# Nanobody variants against Moritella BolA

The target is the DNA-binding transcriptional regulator BolA from Moritella.

Target sequence: MSLGNDIKQQLLASFDIQHLDVICDSHKHNVPPGTEIHFSVVIVTAEFEGKMLIARHRMVNTALVAQFEAGIHALSIHAYTPEQWAKKNDQDQKVPTSPDCLG

Starting nanobody, numbered sequentially along the chain: QVQLVETGGGLVQPGGSLRLSCTASGFTFTTGYMYWVRQAPGKGLEWLSEIDLEEGSISYADSVKGRFTISRDNAKNTLYLQMNSLQPDDTAVYFCAKILSHLIHRGYIDEYWGQGTQVTVSS

Here is the predicted structure of the unmutated complex.
Amino acid sequence: MSLGNDIKQQLLASFDIQHLDVICDSHKHNVPPGTEIHFSVVIVTAEFEGKMLIARHRMVNTALVAQFEAGIHALSIHAYTPEQWAKKNDQDQKVPTSPDCLG
Amino acid sequence: QVQLVETGGGLVQPGGSLRLSCTASGFTFTTGYMYWVRQAPGKGLEWLSEIDLEEGSISYADSVKGRFTISRDNAKNTLYLQMNSLQPDDTAVYFCAKILSHLIHRGYIDEYWGQGTQVTVSS
Repeated sequence: MSLGNDIKQQLLASFDIQHLDVICDSHKHNVPPGTEIHFSVVIVTAEFEGKMLIARHRMVNTALVAQFEAGIHALSIHAYTPEQWAKKNDQDQKVPTSPDCLG
Repeated sequence: QVQLVETGGGLVQPGGSLRLSCTASGFTFTTGYMYWVRQAPGKGLEWLSEIDLEEGSISYADSVKGRFTISRDNAKNTLYLQMNSLQPDDTAVYFCAKILSHLIHRGYIDEYWGQGTQVTVSS
């Protein structure tokens, strides 16, 4: 079973999740095929309500301690409440790339 | 290296306003996220407000919602905290912090802090 699937199963077990994407993006490294060390996660849960991004990121980091020890080098985290996720989807579905992605 | 410098603290009377600035250098300002925290005398850290610099989303602690406003000027690499209706309980050292990206690297979150600026609210 891949490390990406292990991440997915651990997050599903750790949180009451409304939406979850786990993507391996290790394609930019010189490692043997099937080596998975860079991942991106979109995680949506009401458990993030009232929590700042640093707290959400720490919650995910704590949930995945075993997976980091198993070889995650880097994990990109996009953590939303269901309300935040709904707002983001409305903008992405009907308009060009949203300015809220600009710094 | 990454540096954060807070300015704008000082002495203000109850009901007054201050604007804090946090000027950043040594990294790409528009990635990751930043937040403000404070530490009152003899107390722990209190998280106040946060901005996702990539997506633009903003959050506030209930204790400051409606009184404090976080904002940024990307051209100046500067984060702001506008503080209105200040009361003696707002007396604290105020810090800004930067998380360089939405990445956890080898199980660690790369977090940097300024040295803080004193805000004193007293009649």

All structures and binding outcomes here are computed predictions, not measurements.

## 1. Glu55Asp + His102Tyr

The nanobody's Glu55, in CDR2, grazes BolA's His78, Tyr80 and Lys88. His102, in CDR3, rests against target His57 and pairs its backbone with strand residue Ile77. With both mutated, predicted binding is much weaker. No reliable pose emerges, so neither mutation can be singled out.

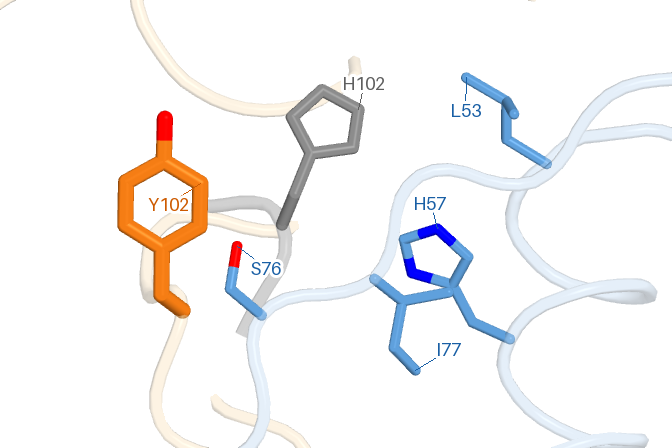
His102Tyr overlaid on the parent's pose, with the old side chain gray, the new one orange, and target Leu53, His57, Ser76 and Ile77 blue. The close-ups each come from a single predicted structure, whose polar contacts are dashed; the text follows the consensus of the predictions, so the two can differ.

## 2. Leu103Gly + Ile109Leu

In CDR3, Leu103 lies against target Ser76, while Ile109 covers Ile54, His57 and Arg58 on a BolA helix. Predicted affinity is lower, and the binding mode is uncertain. Glycine may loosen the loop, or leucine may fit the helix less well.

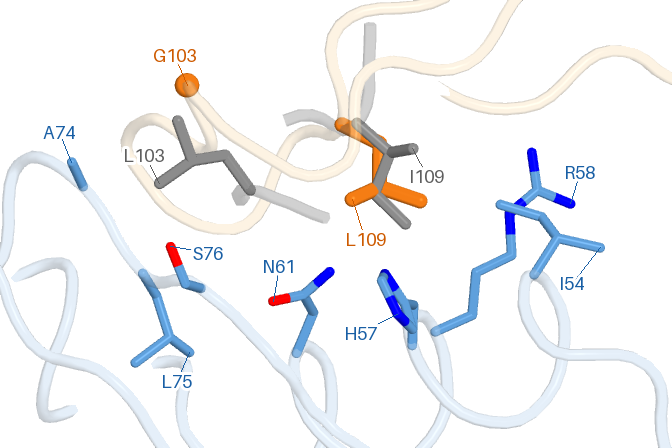
Leu103Gly + Ile109Leu, with target residues including Ile54, His57, Arg58 and Ser76.

## 3. Tyr33Met + Leu103Phe

CDR1's Tyr33 contacts target Leu53, Ile54 and His57, hydrogen-bonding to the last; Leu103 meets target Ser76. The pair is predicted to diminish binding sharply, leaving no dependable pose. Losing the tyrosine's ring and hydroxyl is a plausible cause, though the phenylalanine could contribute.

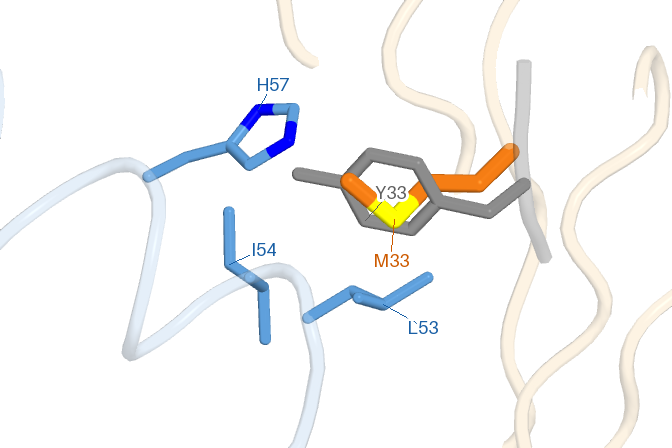
Tyr33Met beside target Leu53, Ile54 and His57.

## 4. Ile99Val

Ile99, at the base of CDR3, presses against target Ile54. With one carbon removed, predicted affinity is higher, and this variant becomes the parent. Valine only brushes Ile54, which also loses its contact with nanobody Trp47 and its backbone hydrogen bond to nanobody Glu50. Relief of crowding is possible, but the contacts do not explain the gain.

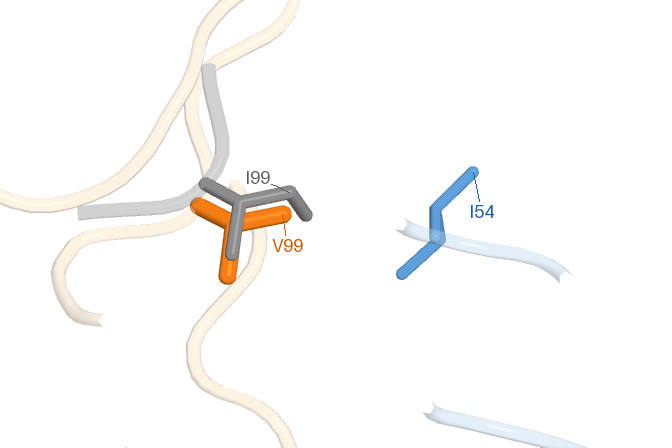
Ile99Val next to target Ile54.

## 5. Arg106Pro

CDR3's Arg106 lies along target His73, their backbones hydrogen-bonded. Predicted binding is reduced. Proline touches target Phe68 instead, and nanobody Gly107 loses its bond to target Asn61. With its constrained ring and no amide hydrogen, proline probably disrupts the backbone pairing.

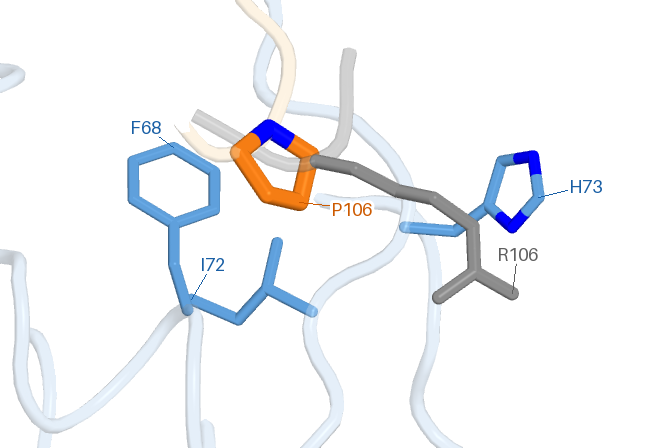
Arg106Pro with target Phe68, Ile72 and His73.

## 6. Glu50Ile + Ile104Asp

CDR2's Glu50 contacts target Met52 and Leu53, hydrogen-bonding to the latter's backbone. CDR3's Ile104 sits among target Asn61, Phe68 and Ile77 and pairs with the backbone of Leu75. Predicted affinity is far lower, with no trustworthy pose. Removing a hydrogen-bond acceptor and putting charge into a largely hydrophobic site could each be costly.

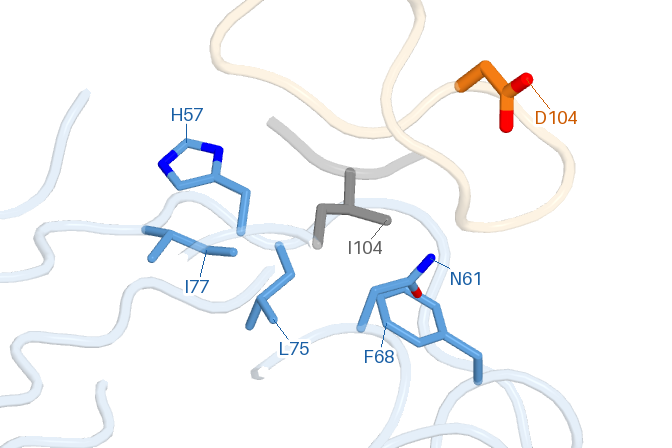
Ile104Asp overlaid on the parent's pose, among target His57, Asn61, Phe68, Leu75 and Ile77.

## 7. Arg106Tyr + Gly107Tyr

These CDR3 neighbours bond through their backbones to target His73 and Asn61, respectively. Two tyrosines make predicted binding much weaker. The complex cannot be modelled confidently; adjacent rings may be too bulky for this stretch of loop.

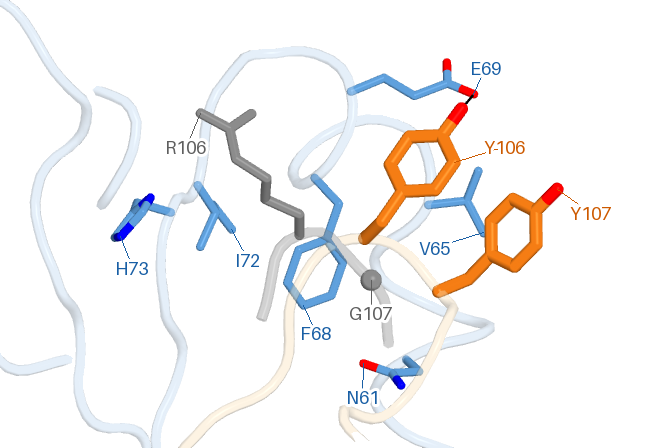
Arg106Tyr + Gly107Tyr, with target residues including Asn61, Phe68 and His73.

## 8. Leu53Phe + Tyr108Arg

The nanobody's own Leu53, in CDR2, makes no lasting contact, and CDR3's Tyr108 only skims target Asn61. Predicted binding is improved, and both mutations are carried forward. Neither new side chain engages BolA further, although nanobody Trp47 shifts from target Met52 to Ile54, and nanobody Glu50 regains its bond to that residue's backbone. The benefit looks indirect and cannot be assigned to either mutation.

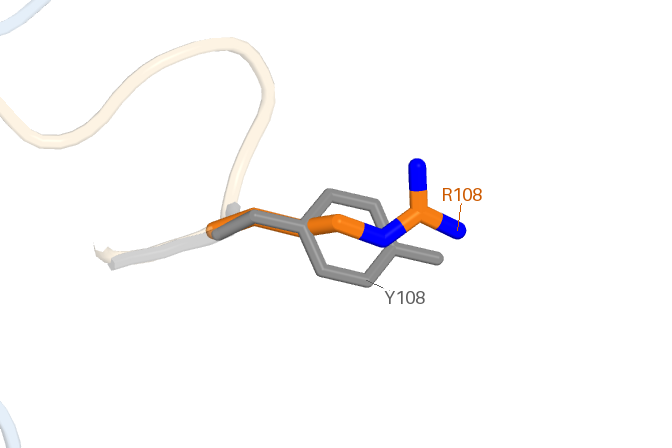
Tyr108Arg, with no target residue near enough to draw.

## 9. Ile104Phe

The nanobody's Ile104 occupies the space between target Asn61, Phe68 and Ile77. An aromatic ring here is predicted to diminish binding. It keeps target Ile77 and the Leu75 backbone bond but trades Asn61 and Phe68 for His57, suggesting that it cannot settle where isoleucine does.

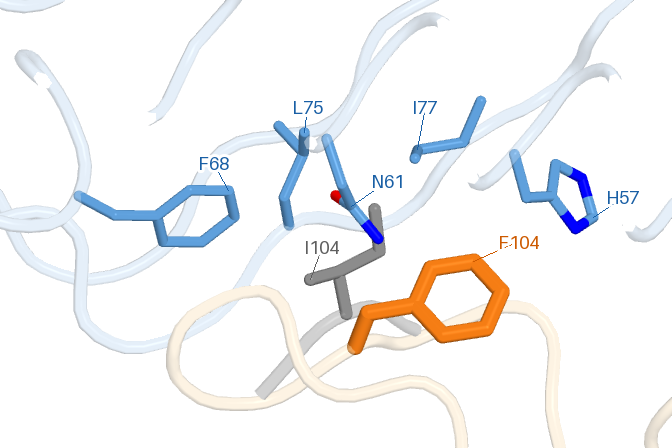
Ile104Phe among target His57, Asn61, Phe68, Leu75 and Ile77.

## 10. Glu50Asn + Glu111Tyr

The nanobody's Glu50 hydrogen-bonds to the backbone of target Leu53 and Ile54, and CDR3's Glu111 forms a salt bridge with target Arg58. Without these acids, predicted affinity is much lower and no pose is convincing. Either loss could matter: a carboxylate suits the free amides at a helix's start, and tyrosine cannot balance arginine's charge.

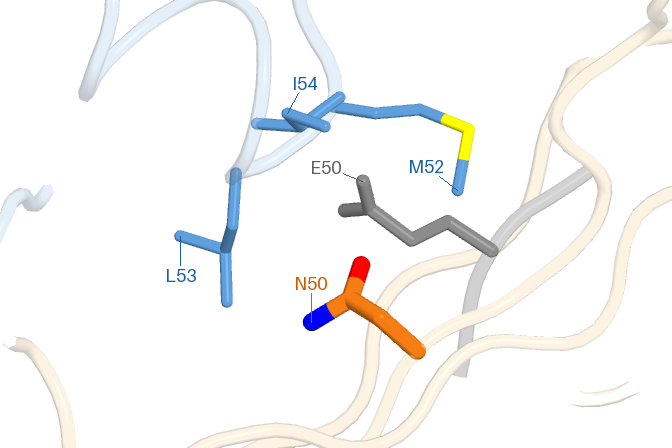
Glu50Asn beside target Met52, Leu53 and Ile54.

## 11. Ile104Val

This mutation shortens the CDR3 side chain that reaches target Asn61, Phe68 and Ile77. Predicted binding is greatly reduced. Valine keeps everything but the Asn61 contact, a small change for so large an effect. Together with the phenylalanine result, this suggests a site sensitive to shape as well as hydrophobicity.

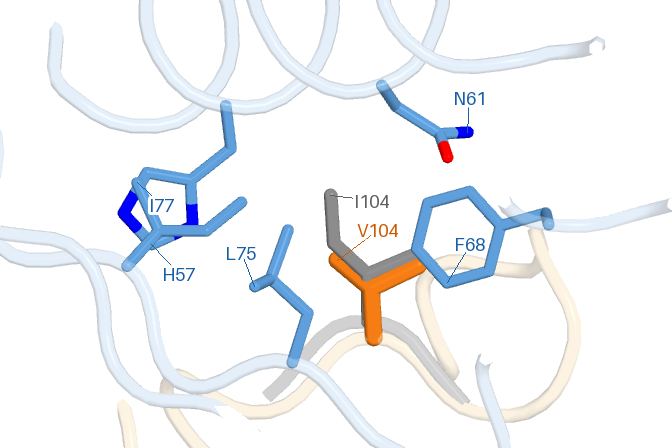
Ile104Val among target His57, Asn61, Phe68, Leu75 and Ile77.

## 12. Ser59Phe + Gly107Gln

CDR2's Ser59 just reaches target Met52, and Gly107 bonds through its backbone to target Asn61. Predicted binding is essentially unchanged, so the parent stays. Phenylalanine now contacts target Gly50 and Met52, while glutamine keeps the bond and adds target Val65 and Phe68. The extra contact may be worth little, or the mutations may offset each other.

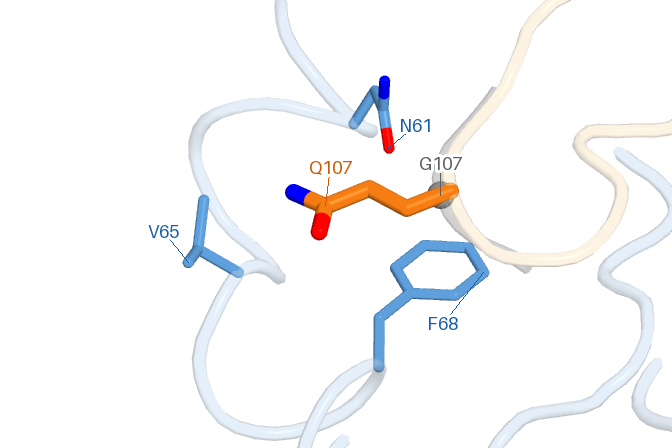
Gly107Gln with target Asn61, Val65 and Phe68.

## 13. Tyr33Asn + Arg106Ser

The nanobody's Tyr33 covers target Leu53, Ile54 and His57, and its Arg106 leans on target His73. With smaller polar residues, predicted binding is far weaker. The pose is unresolved, but both probably give up useful packing.

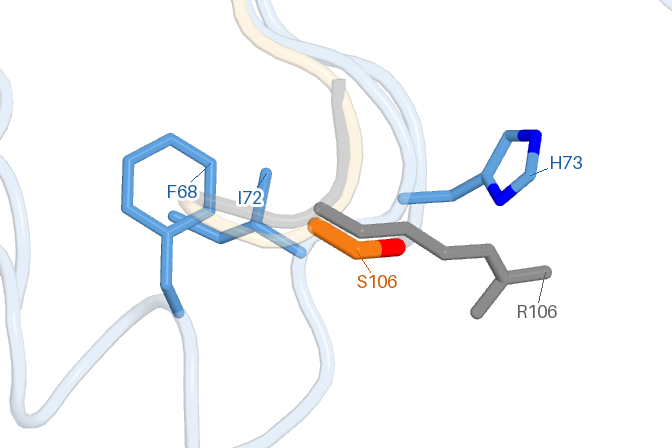
Arg106Ser near target Phe68, Ile72 and His73.

## 14. Glu55Asp + Gly107Lys

In the current parent, Glu55 touches and hydrogen-bonds to target Tyr80, while Gly107 bonds to target Asn61. Predicted affinity is much lower. Lysine preserves the backbone bond and reaches target Phe68, but aspartate makes no stable contact. The shorter acid may lack the reach, though lysine could carry its own penalty.

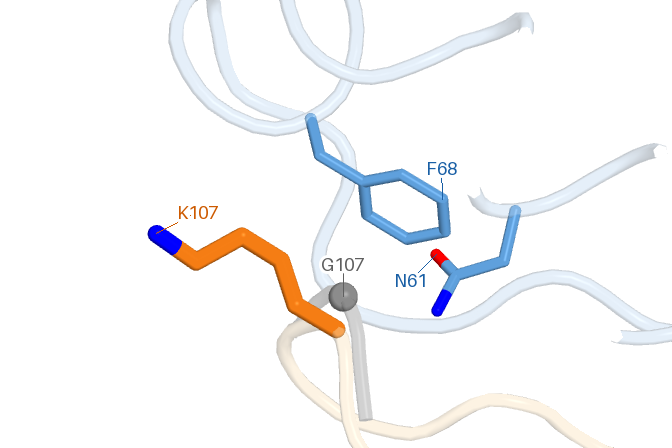
Gly107Lys beside target Asn61 and Phe68.

## 15. Ser59Glu + Val99Leu

The nanobody's Ser59 and Val99 lightly touch target Met52 and Ile54, respectively. These mutations are predicted to diminish binding greatly, and no clear pose results. Leucine might crowd Ile54, consistent with valine outperforming isoleucine, but the added charge is another candidate.

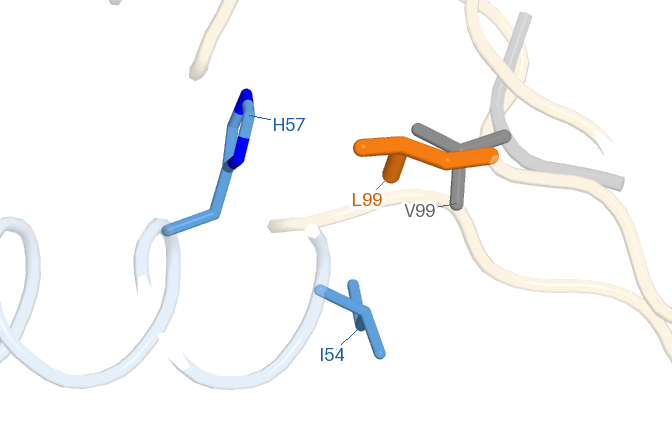
Val99Leu with target Ile54 and His57.

## 16. Tyr35Val

CDR1's Tyr35 rests on target Ile54. Predicted binding is about the same, and the parent is kept. Valine has no persistent contact with BolA, so the ring seems to contribute little.

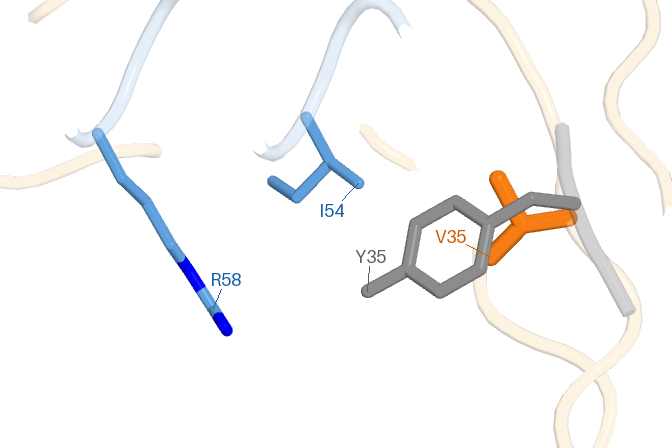
Tyr35Val with target Ile54 and Arg58.

## 17. His102Tyr + Leu103Thr

In CDR3, His102 meets target His57 and the Ile77 backbone, and Leu103 touches target Ser76. The pair is predicted to boost binding and gives the new parent. Tyrosine retains histidine's contacts and adds packing against target Leu53, Ile77 and His78. Threonine, a good strand former, hydrogen-bonds to target Ser76 and contacts Ala74 and Leu75. Nanobody Glu55 also gains a salt bridge to target Lys88.

Either mutation could improve the fit along BolA's strand. Tyrosine's presence here hints that Glu55Asp was the liability in variant 1, although the backgrounds differ.

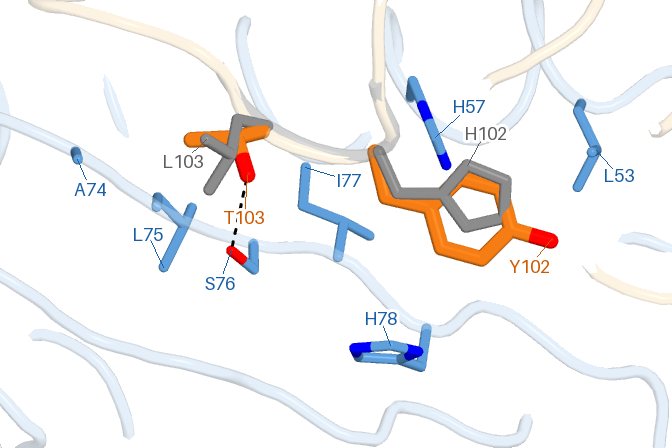
His102Tyr + Leu103Thr with target Leu53, His57 and Ala74 through His78.

## 18. Gly107Pro

The nanobody's Gly107 holds target Asn61 through its backbone. With proline, predicted binding is much weaker. That bond survives and target Phe68 is contacted, but nanobody Glu55, Ser59 and Thr103 lose packing on target Tyr80, Met52 and Ala74, respectively. Since glutamine appears tolerated in variant 12, backbone restriction is a likelier cause than size alone.

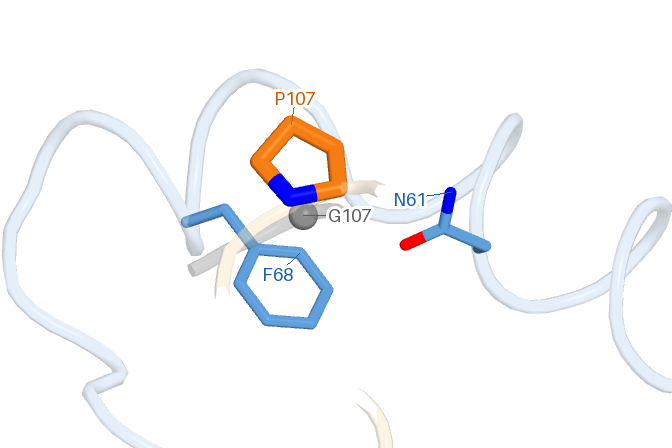
Gly107Pro beside target Asn61 and Phe68.

## 19. Tyr102Phe + Ile109Leu

The parent's Tyr102 spans target Leu53, His57, Ile77 and His78, and its Ile109 covers target Ile54, His57 and Arg58. Predicted affinity is lower. Phenylalanine keeps the backbone bond but no longer packs against Ile77 or His78, and leucine only grazes the helix. Both the hydroxyl and isoleucine's branching may matter; this variant cannot separate them.

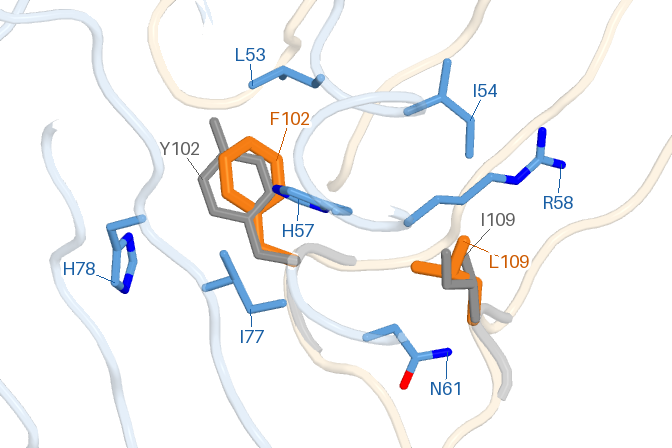
Tyr102Phe + Ile109Leu, with target residues including Ile54, His57, Arg58, Ile77 and His78.

## The best design and what BolA favors

Variant 17 is the best overall, carrying Leu53Phe + Ile99Val + His102Tyr + Leu103Thr + Tyr108Arg. Its predicted binding is far stronger than the starting nanobody's, and its interface is modelled with confidence.

Final sequence: QVQLVETGGGLVQPGGSLRLSCTASGFTFTTGYMYWVRQAPGKGLEWLSEIDFEEGSISYADSVKGRFTISRDNAKNTLYLQMNSLQPDDTAVYFCAKVLSYTIHRGRIDEYWGQGTQVTVSS

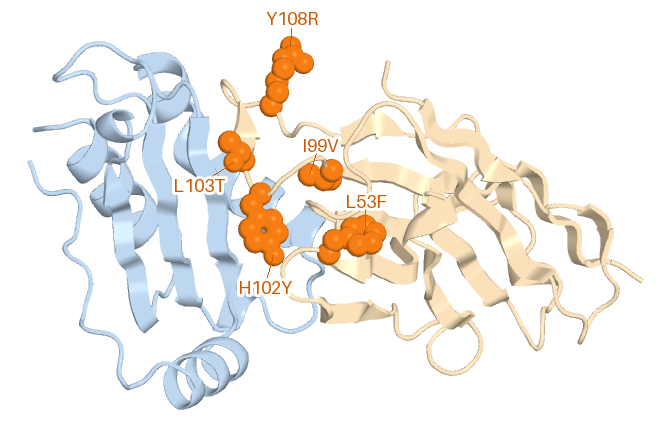
The final complex, with BolA pale blue, the nanobody pale orange and side chains that differ from the start as orange spheres.

The predictions favor a CDR3 that runs along BolA's strand and the adjoining loop, with nanobody positions 102, 104 and 106 bonding backbone to backbone with target Ile77, Leu75 and His73. Isoleucine is preferred at 104, tyrosine and threonine as a pair at 102 and 103, and arginine and glycine are safe choices at 106 and 107.

Around the target helix bearing Leu53, Ile54, His57 and Arg58, the models favor a small valine at nanobody position 99. Paired mutations also suggest keeping the nanobody's Tyr33 and Ile109 for packing, Glu50 for the helix backbone and Glu111 for the salt bridge, along with Glu55 to reach target Tyr80 and Lys88. Nanobody Tyr35 appears replaceable by valine.

The predictions argue against proline at binder positions 106 and 107, against resizing Ile104 and, less directly, against shortening or neutralizing those glutamates. Added contacts alone do not reliably raise predicted affinity.